# Design review: a nanobody against Commensalibacter triosephosphate isomerase

This site on triosephosphate isomerase from Commensalibacter mixes small hydrophobic side chains with amides, a histidine and charges of both signs, spread over loops, helices and strands. A nanobody has to cover the nonpolar patches while finding partners for the polar groups it shields from water. All structures and binding outcomes here are computed predictions, not measurements.

Target sequence: MVKPIIIGNWKMNGLTQEADHIVSSLLAYAEKNKDLAPTVICPPFTQLYHIGKHLKNTPFELGAQDCHVAEKGAYTGNISAAMLNDIGVKYVILGHSERRSEYKESNALINQKATAAQNANILPVVCIGETKEERESGQYKEVLAEQLKGSLPEHFVGLVAYEPIWAIGTGVTATNEEIAEVILFIREKLVAQYGENGKKTLILYGGSVKPNNVKDIFATSELGGVLVGGVSLIPEDFLQLLTIAQDFT

Starting nanobody: EVQLLESGGGEVQPGGSLRLSCAASGFTFSDYDMSWYRQAPGKQREWVSVINDDGTTSYAESVKGRFTISRDNAKNTLYLQMSSLRAEDTAVYYCTSFFIGYFDDLRPSLYWGQGTLVTVKP

In silico complex, binder last:
Amino acid sequence: MVKPIIIGNWKMNGLTQEADHIVSSLLAYAEKNKDLAPTVICPPFTQLYHIGKHLKNTPFELGAQDCHVAEKGAYTGNISAAMLNDIGVKYVILGHSERRSEYKESNALINQKATAAQNANILPVVCIGETKEERESGQYKEVLAEQLKGSLPEHFVGLVAYEPIWAIGTGVTATNEEIAEVILFIREKLVAQYGENGKKTLILYGGSVKPNNVKDIFATSELGGVLVGGVSLIPEDFLQLLTIAQDFT
Amino acid sequence: EVQLLESGGGEVQPGGSLRLSCAASGFTFSDYDMSWYRQAPGKQREWVSVINDDGTTSYAESVKGRFTISRDNAKNTLYLQMSSLRAEDTAVYYCTSFFIGYFDDLRPSLYWGQGTLVTVKP
């Protein structure tokens, strides 16, 4: 059985000293633990190059938190998937709720970014999720279906992360039953849209993930892993997640 | 060592047909999905078609009904039968597989052939 994947999203955190501390903790852990679950860390752009050098020849993979749709050109301030691939990035988080909300990224834009990432041999981690209002009105399945259809390219080889937006930053945690319901629904939609490829797509839970709940989350049918926010910045807690994933059967 | 070798490109008149081939080696061909991509001058690579390990197929909307992907697992060969060709089909066509070794180390393998040029003359 494939072990669950752990993707740590640092968000807008990680000055150099903090980043070096987290990476040193990961490297020490990997020296003592040779059968690691798949693990990706996603620092901000400013830390990708030097962290990538430290992760070389280790079991840890590097991810980015966004990319542009263009390969290169007059797009001052943007980073392309080709530039990310050049420095060893293998994953990119796209359509994160914070970007959908603050930058009004549309499903179509996220689709274009995912296409660009795949063309650069980077796996897009496409985030979807309903708001509190959409959940309470009973519209969440329709919203998620529209996000899946609109945000994913015609041929999708990446991952889908479910972020229940109403549980992010509110103190409200999705129950295991709520998670399982939505993950099954996402799987059904992916299979309907992609057939055999839809069966292979890894689906991640991107809500509140902590050492004390992650084993139950991993047990969710059809779930392939987790997208972790704040816990990914706390070495003791993040390493506990890795240990639980390593031992999961 | 994974190798993908495309062939069969050439010049063709609008409405014509071509058959592309991709000889694969260095992996267990029958275990993996295989895809065609294309790149027109000045444009990004775009997906054309996929054939899964179980033989099921999918096509980009722009080529549906005109292109047929197939595979011969005994010969480790991927095919693309193109018909009703149009000027916008002019591109370098690439054979690829994205998942060779993926589940072992979670690294997408960038295995692309060198490409074969298809030119549809005006």

In the starting model, binder Y37, W47 and V50 gather around target H155, and binder D33 forms a salt bridge with target K200. CDR3 lies across target P38, N121, L123 and V157. Each design is compared with the parent sequence, meaning the best one so far.

## N52Y and F98Y

The model suggests that N52Y with F98Y leaves affinity for the target far lower than before. In the parent sequence, CDR2 residue N52 grazes target E196 and N197, while F98 in CDR3 rests on target V157. The variant cannot be placed reliably. A bulky ring at 52 might crowd the helix, or a hydroxyl at 98 might be buried without a partner. Neither swap is kept.

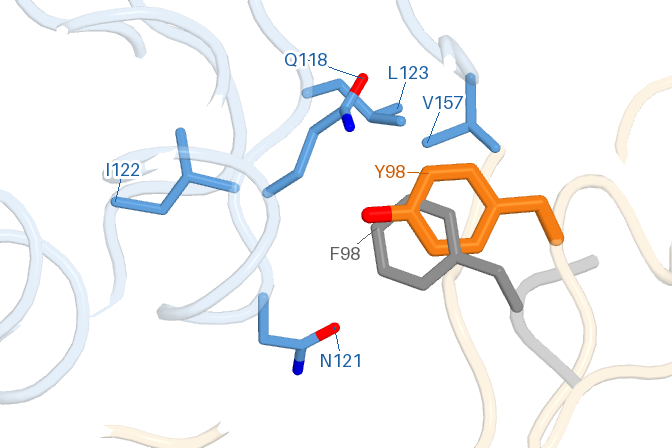
F98Y is shown with the old side chain in gray, the new one in orange, and target residues including N121, L123 and V157 in blue. Only one of the repeated predictions is pictured each time, with dashes for its possible hydrogen bonds; some don't hold up in repeat predictions, and the text doesn't count them.

## S58R

For S58R, the predicted call is far better. Serine at this CDR2 position has no lasting contact with the target. Arginine hydrogen-bonds to target H155, N197 and the backbone of E154, and lies against target Y194. Binder D33 and N52 also gain hydrogen bonds to target N197. Arginine's reach and multiple donors probably let it tie the target's loop and helix together. This design becomes the parent sequence.

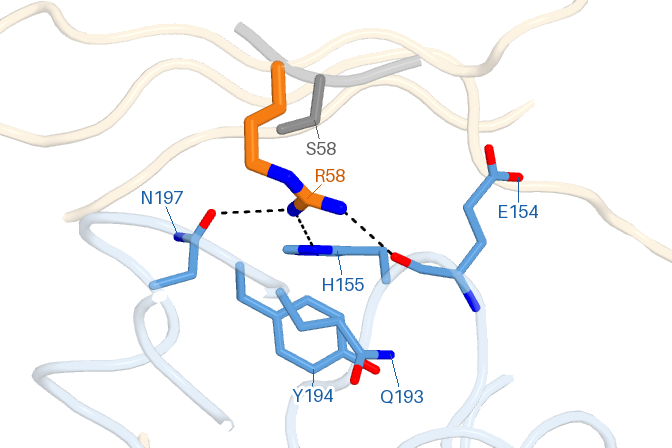
S58R is shown with target E154, H155, Y194 and N197.

## Y59N and S109N

Y59N with S109N has essentially no effect on predicted binding. CDR2 position 59 gives up a faint contact with target E154. In CDR3, S109 only skims target K90 and N121, whereas asparagine settles against K90. Both positions appear peripheral, and the parent sequence stands.

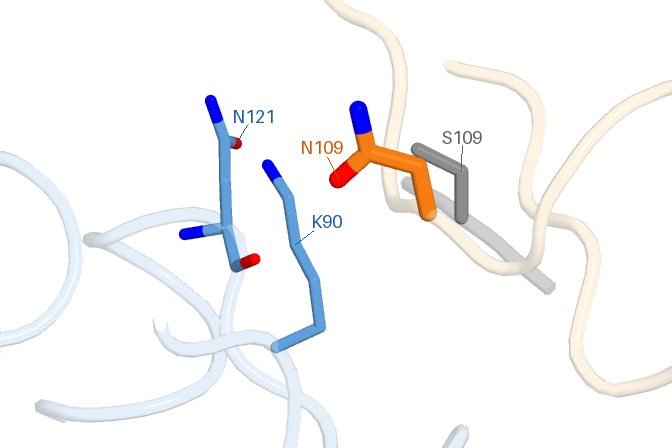
S109N is shown beside target K90 and N121.

## I100V and P108W

The I100V and P108W variant is predicted to be affinity-preserving. Shortening CDR3 residue 100 removes its contact with target L202, and tryptophan at 108 sits on target L123 where proline sits on Y91. Binder R107 also loses a hydrogen bond to the backbone of target T58. The larger ring may offset these losses, or the contacts may count for little. The swaps are not carried forward.

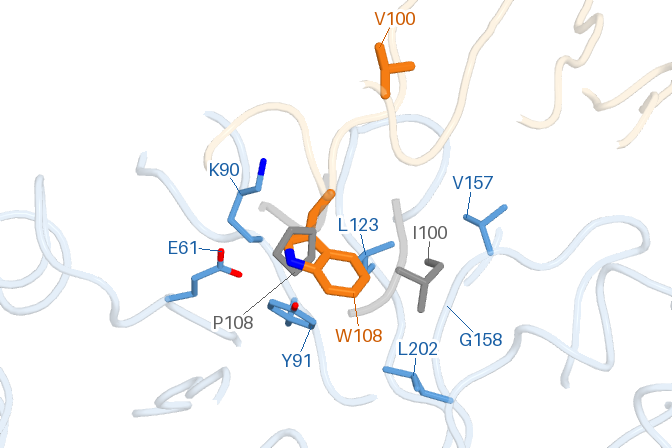
P108W and I100V are shown with target Y91, L123, V157 and L202.

## L110S

The model suggests that L110S leaves affinity about where it was. This CDR3 leucine touches target Q118, N121 and V157 and makes a backbone hydrogen bond to N121. Serine loses the packing but still hydrogen-bonds to N121, and binder L106 picks up target P38. A large hydrophobic side chain seems dispensable at 110, though the parent sequence keeps leucine.

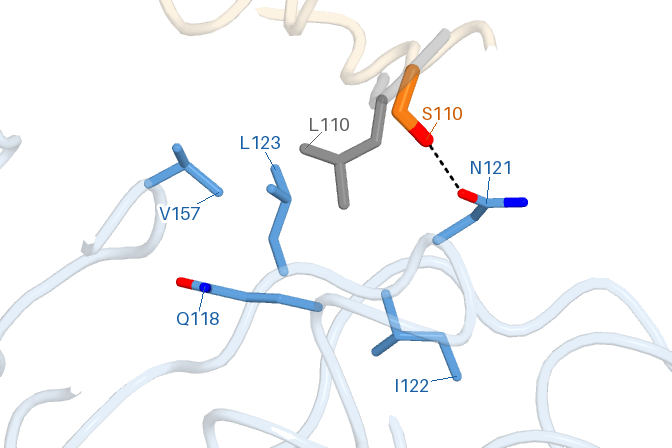
L110S is shown with target Q118, N121 and V157.

## D33S and D54N

For D33S with D54N, the computed call is far worse. In the parent sequence, CDR1 residue D33 pairs with the charge of target K200 and hydrogen-bonds to target N197. D54 in CDR2 lies against the like-charged target E196. The variant has no dependable bound structure. Neutralizing 54 should, if anything, ease repulsion, so the missing carboxylate at 33 is the likelier cause, although the pair cannot prove it. Both swaps are dropped.

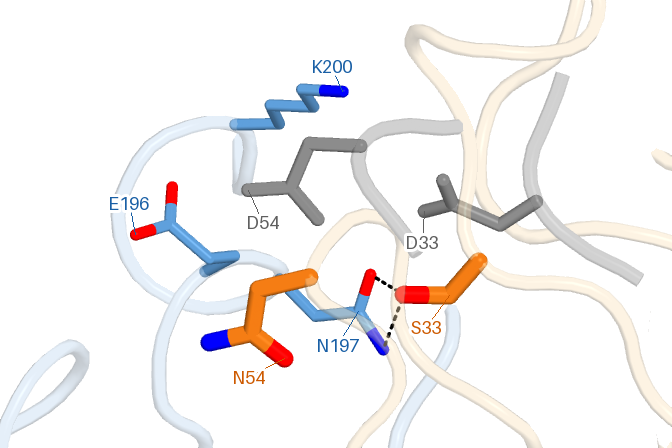
D33S and D54N are shown with target E196, N197 and K200.

## D33K and I100R

D33K with I100R greatly weakens predicted binding. Lysine puts a positive charge where aspartate pairs with target K200, and arginine puts another where isoleucine meets target L202. The model finds no convincing placement for this design. Charge repulsion and a charged group on a nonpolar patch are both plausible causes. The parent sequence is unchanged.

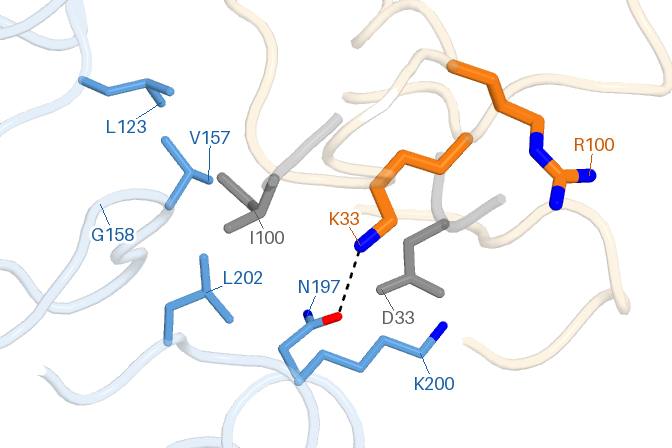
D33K and I100R are shown with target V157, N197, K200 and L202.

## V50T and S109D

The V50T and S109D variant is predicted to be strongly affinity-lowering. V50 in CDR2 presses on target H155 in the parent sequence, while S109 lightly touches target K90 and N121. The new contacts are too uncertain to read. Threonine may disturb the nonpolar surroundings of the histidine. Position 109 accepts asparagine in an earlier design, but that does not clear a charged aspartate. Neither swap is retained.

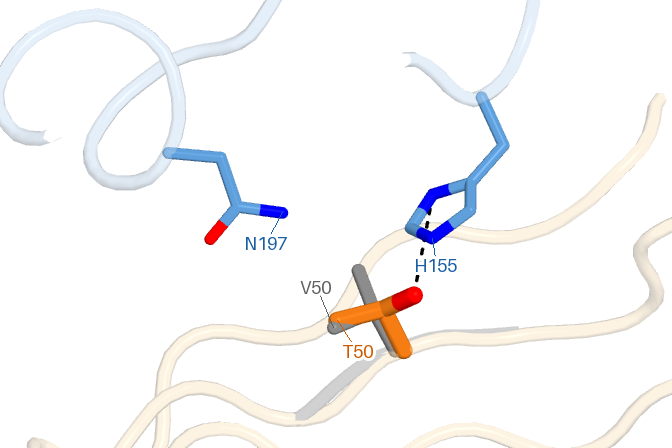
V50T is shown with target H155 and N197.

## Y102T and P108Q

The model suggests that Y102T with P108Q leaves affinity roughly unchanged. In CDR3, Y102 lies on target P38, whereas threonine only brushes target V2. Glutamine at 108 trades target Y91 for L123, as tryptophan does, and binder I100 gains contact with target K200. Position 108 thus appears to tolerate very different side chains. The parent sequence stays.

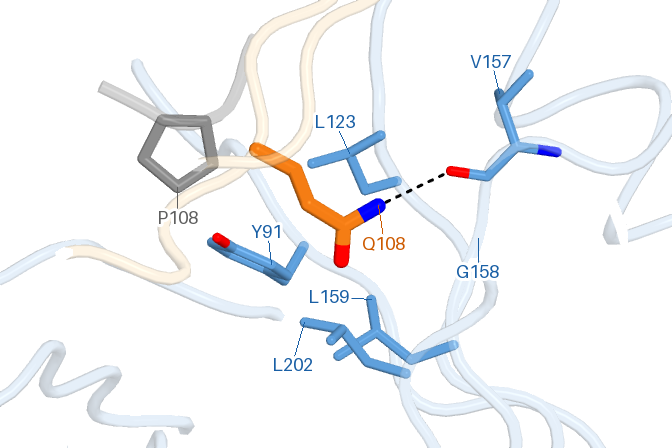
P108Q is shown with target Y91, L123 and V157.

## R58K and I100L

For R58K with I100L, the modelled call is far worse. Lysine keeps the positive charge but loses arginine's hydrogen bonds, scarcely reaching target Q193 and Y194. Binder D33 also loses its hydrogen bond to target N197. Residue 100 shifts from target L202 to V157. The lost polar network is the more plausible cause, which would mean that charge alone is insufficient at 58. The design is set aside.

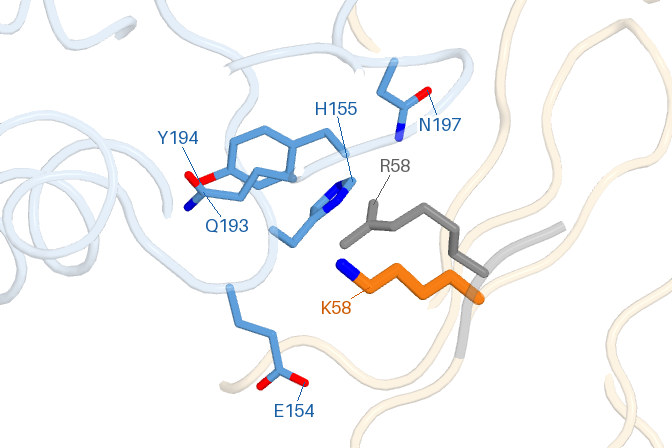
R58K is shown with target E154, H155, Q193, Y194 and N197.

## D33Q and R58H

D33Q with R58H sharply weakens computed binding. In the parent sequence both residues hydrogen-bond to target N197, with D33 also holding target K200 and R58 holding target E154, H155 and Y194. No trustworthy arrangement emerges for the variant. Glutamine cannot form the salt bridge and histidine lacks arginine's reach, so either could be responsible. Neither is kept.

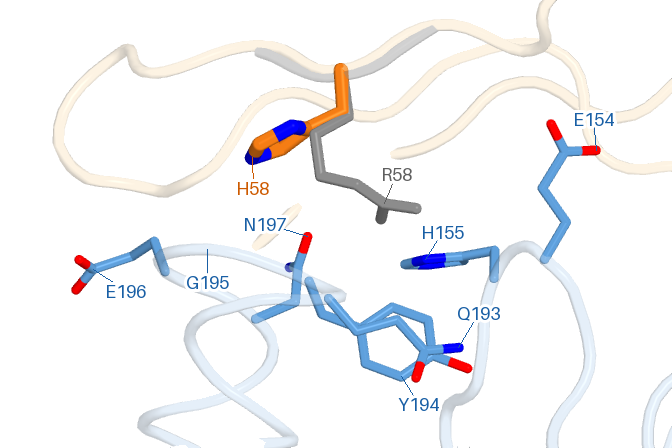
R58H is shown with the variant laid onto the earlier design's pose, near target E154, H155, Y194 and N197.

## F98I

Variant F98I is predicted to be affinity-preserving. Isoleucine rests on target V157 just as phenylalanine does, although binder I100 loses contact with target L202. Nonpolar bulk seems to be enough at this CDR3 position, with no need for an aromatic ring. The parent sequence retains F98.

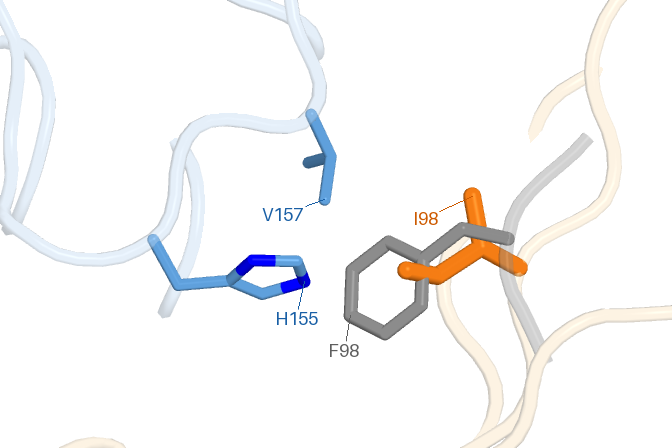
F98I is shown with target H155 and V157.

## T56S and I100L

The model suggests that T56S with I100L leaves affinity higher than before. CDR2 residue 56 only grazes target E196 in either form, and leucine at 100 touches target L202 more lightly than isoleucine does. These contacts do not explain the gain. The result does suggest that R58K is the damaging half of the earlier pair containing I100L. Both T56S and I100L enter the parent sequence.

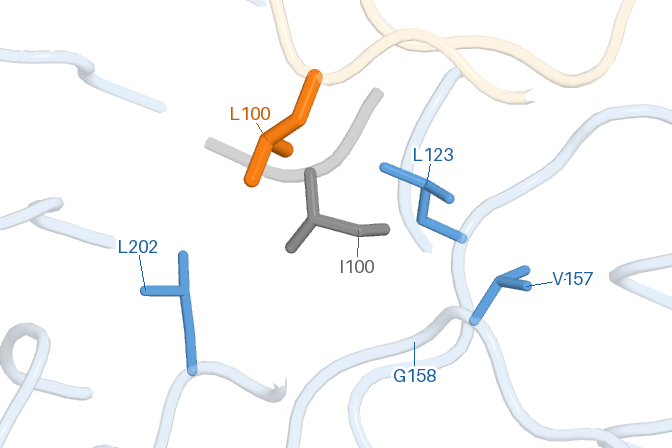
I100L is shown with target L123, V157 and L202.

## S35F and D54E

For S35F with D54E, the predicted call is far worse. In the parent sequence, CDR1 residue S35 just reaches target H155, and D54 lies against target E196. The model cannot settle on a bound position for the variant. Phenylalanine may overfill the space around the histidine, or the longer glutamate may bring like charges closer together. Both swaps are discarded.

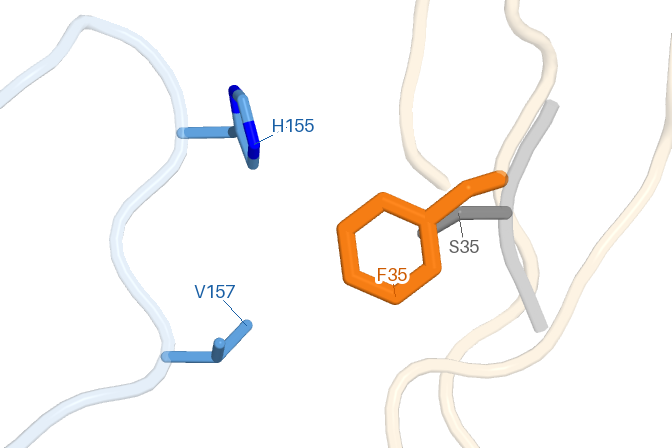
S35F is shown with target H155 and V157.

## Y102T and F103K

Y102T with F103K improves predicted binding. In the parent sequence both CDR3 rings lie on target P38. Threonine keeps that contact and adds a hydrogen bond to the backbone of target K3, while lysine has no persistent partner. Binder R107 gives up its salt bridge with target E61, instead meeting target P38 and hydrogen-bonding to the backbone of target L36. Binder W112 loses a hydrogen bond to target N121.

The loop appears to reseat against the target's backbone. Y102T brings no gain alongside P108Q in an earlier parent sequence, so context probably matters and neither swap can be credited alone. Both are carried forward.

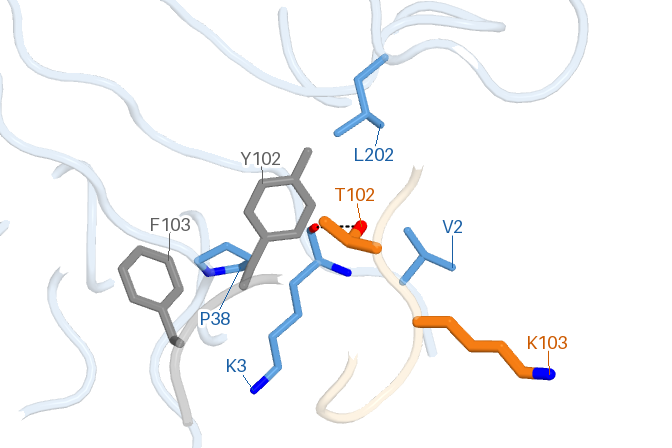
Y102T and F103K are shown with the old binder laid onto the new pose, near target V2, K3, P38 and L202.

## The combined swaps

The best design carries T56S, S58R, I100L, Y102T and F103K. Its predicted binding is far better than that of the start, and its interface is modelled with confidence.

Final nanobody: EVQLLESGGGEVQPGGSLRLSCAASGFTFSDYDMSWYRQAPGKQREWVSVINDDGSTRYAESVKGRFTISRDNAKNTLYLQMSSLRAEDTAVYYCTSFFLGTKDDLRPSLYWGQGTLVTVKP

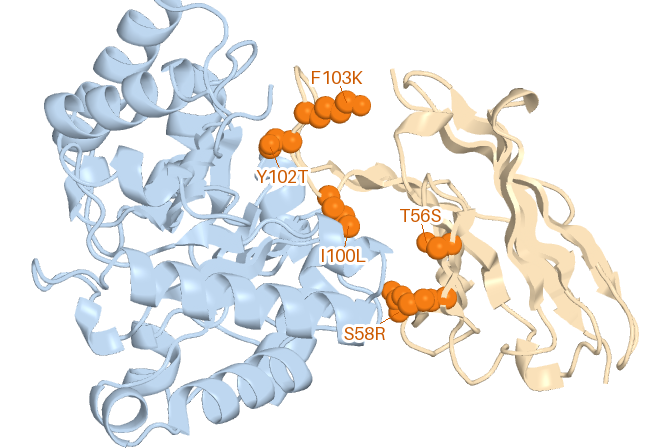
The whole final complex is shown with the target in pale blue, the binder in pale orange, and side chains that differ from the start as orange spheres.

## What this target wants from a binder

The predictions most clearly favor arginine at binder position 58, where it can hydrogen-bond to target H155 and nearby backbone. It is the only swap that yields a gain on its own. They also favor aspartate at 33, facing target K200 and N197. Every design that replaces it fares far worse, though each carries a second swap.

Around target H155, the favored designs keep binder Y37, W47 and V50, with a small residue at 35. Near target V157 they have nonpolar side chains: phenylalanine or isoleucine at 98, and leucine at 100 in the best design, introduced together with serine at 56. At the target P38 edge, the predictions favor binder T102 with K103, a combination in which T102 and R107 hydrogen-bond to the target's backbone. Binder positions 59, 108 and 110 look permissive.

The predictions argue against lysine or histidine at binder position 58 and against losing or reversing the charge at 33. More tentatively, since those swaps are never isolated, they argue against bulky rings at 35 or 52, added hydroxyls at 50 or 98, and a longer acid at 54 beside target E196.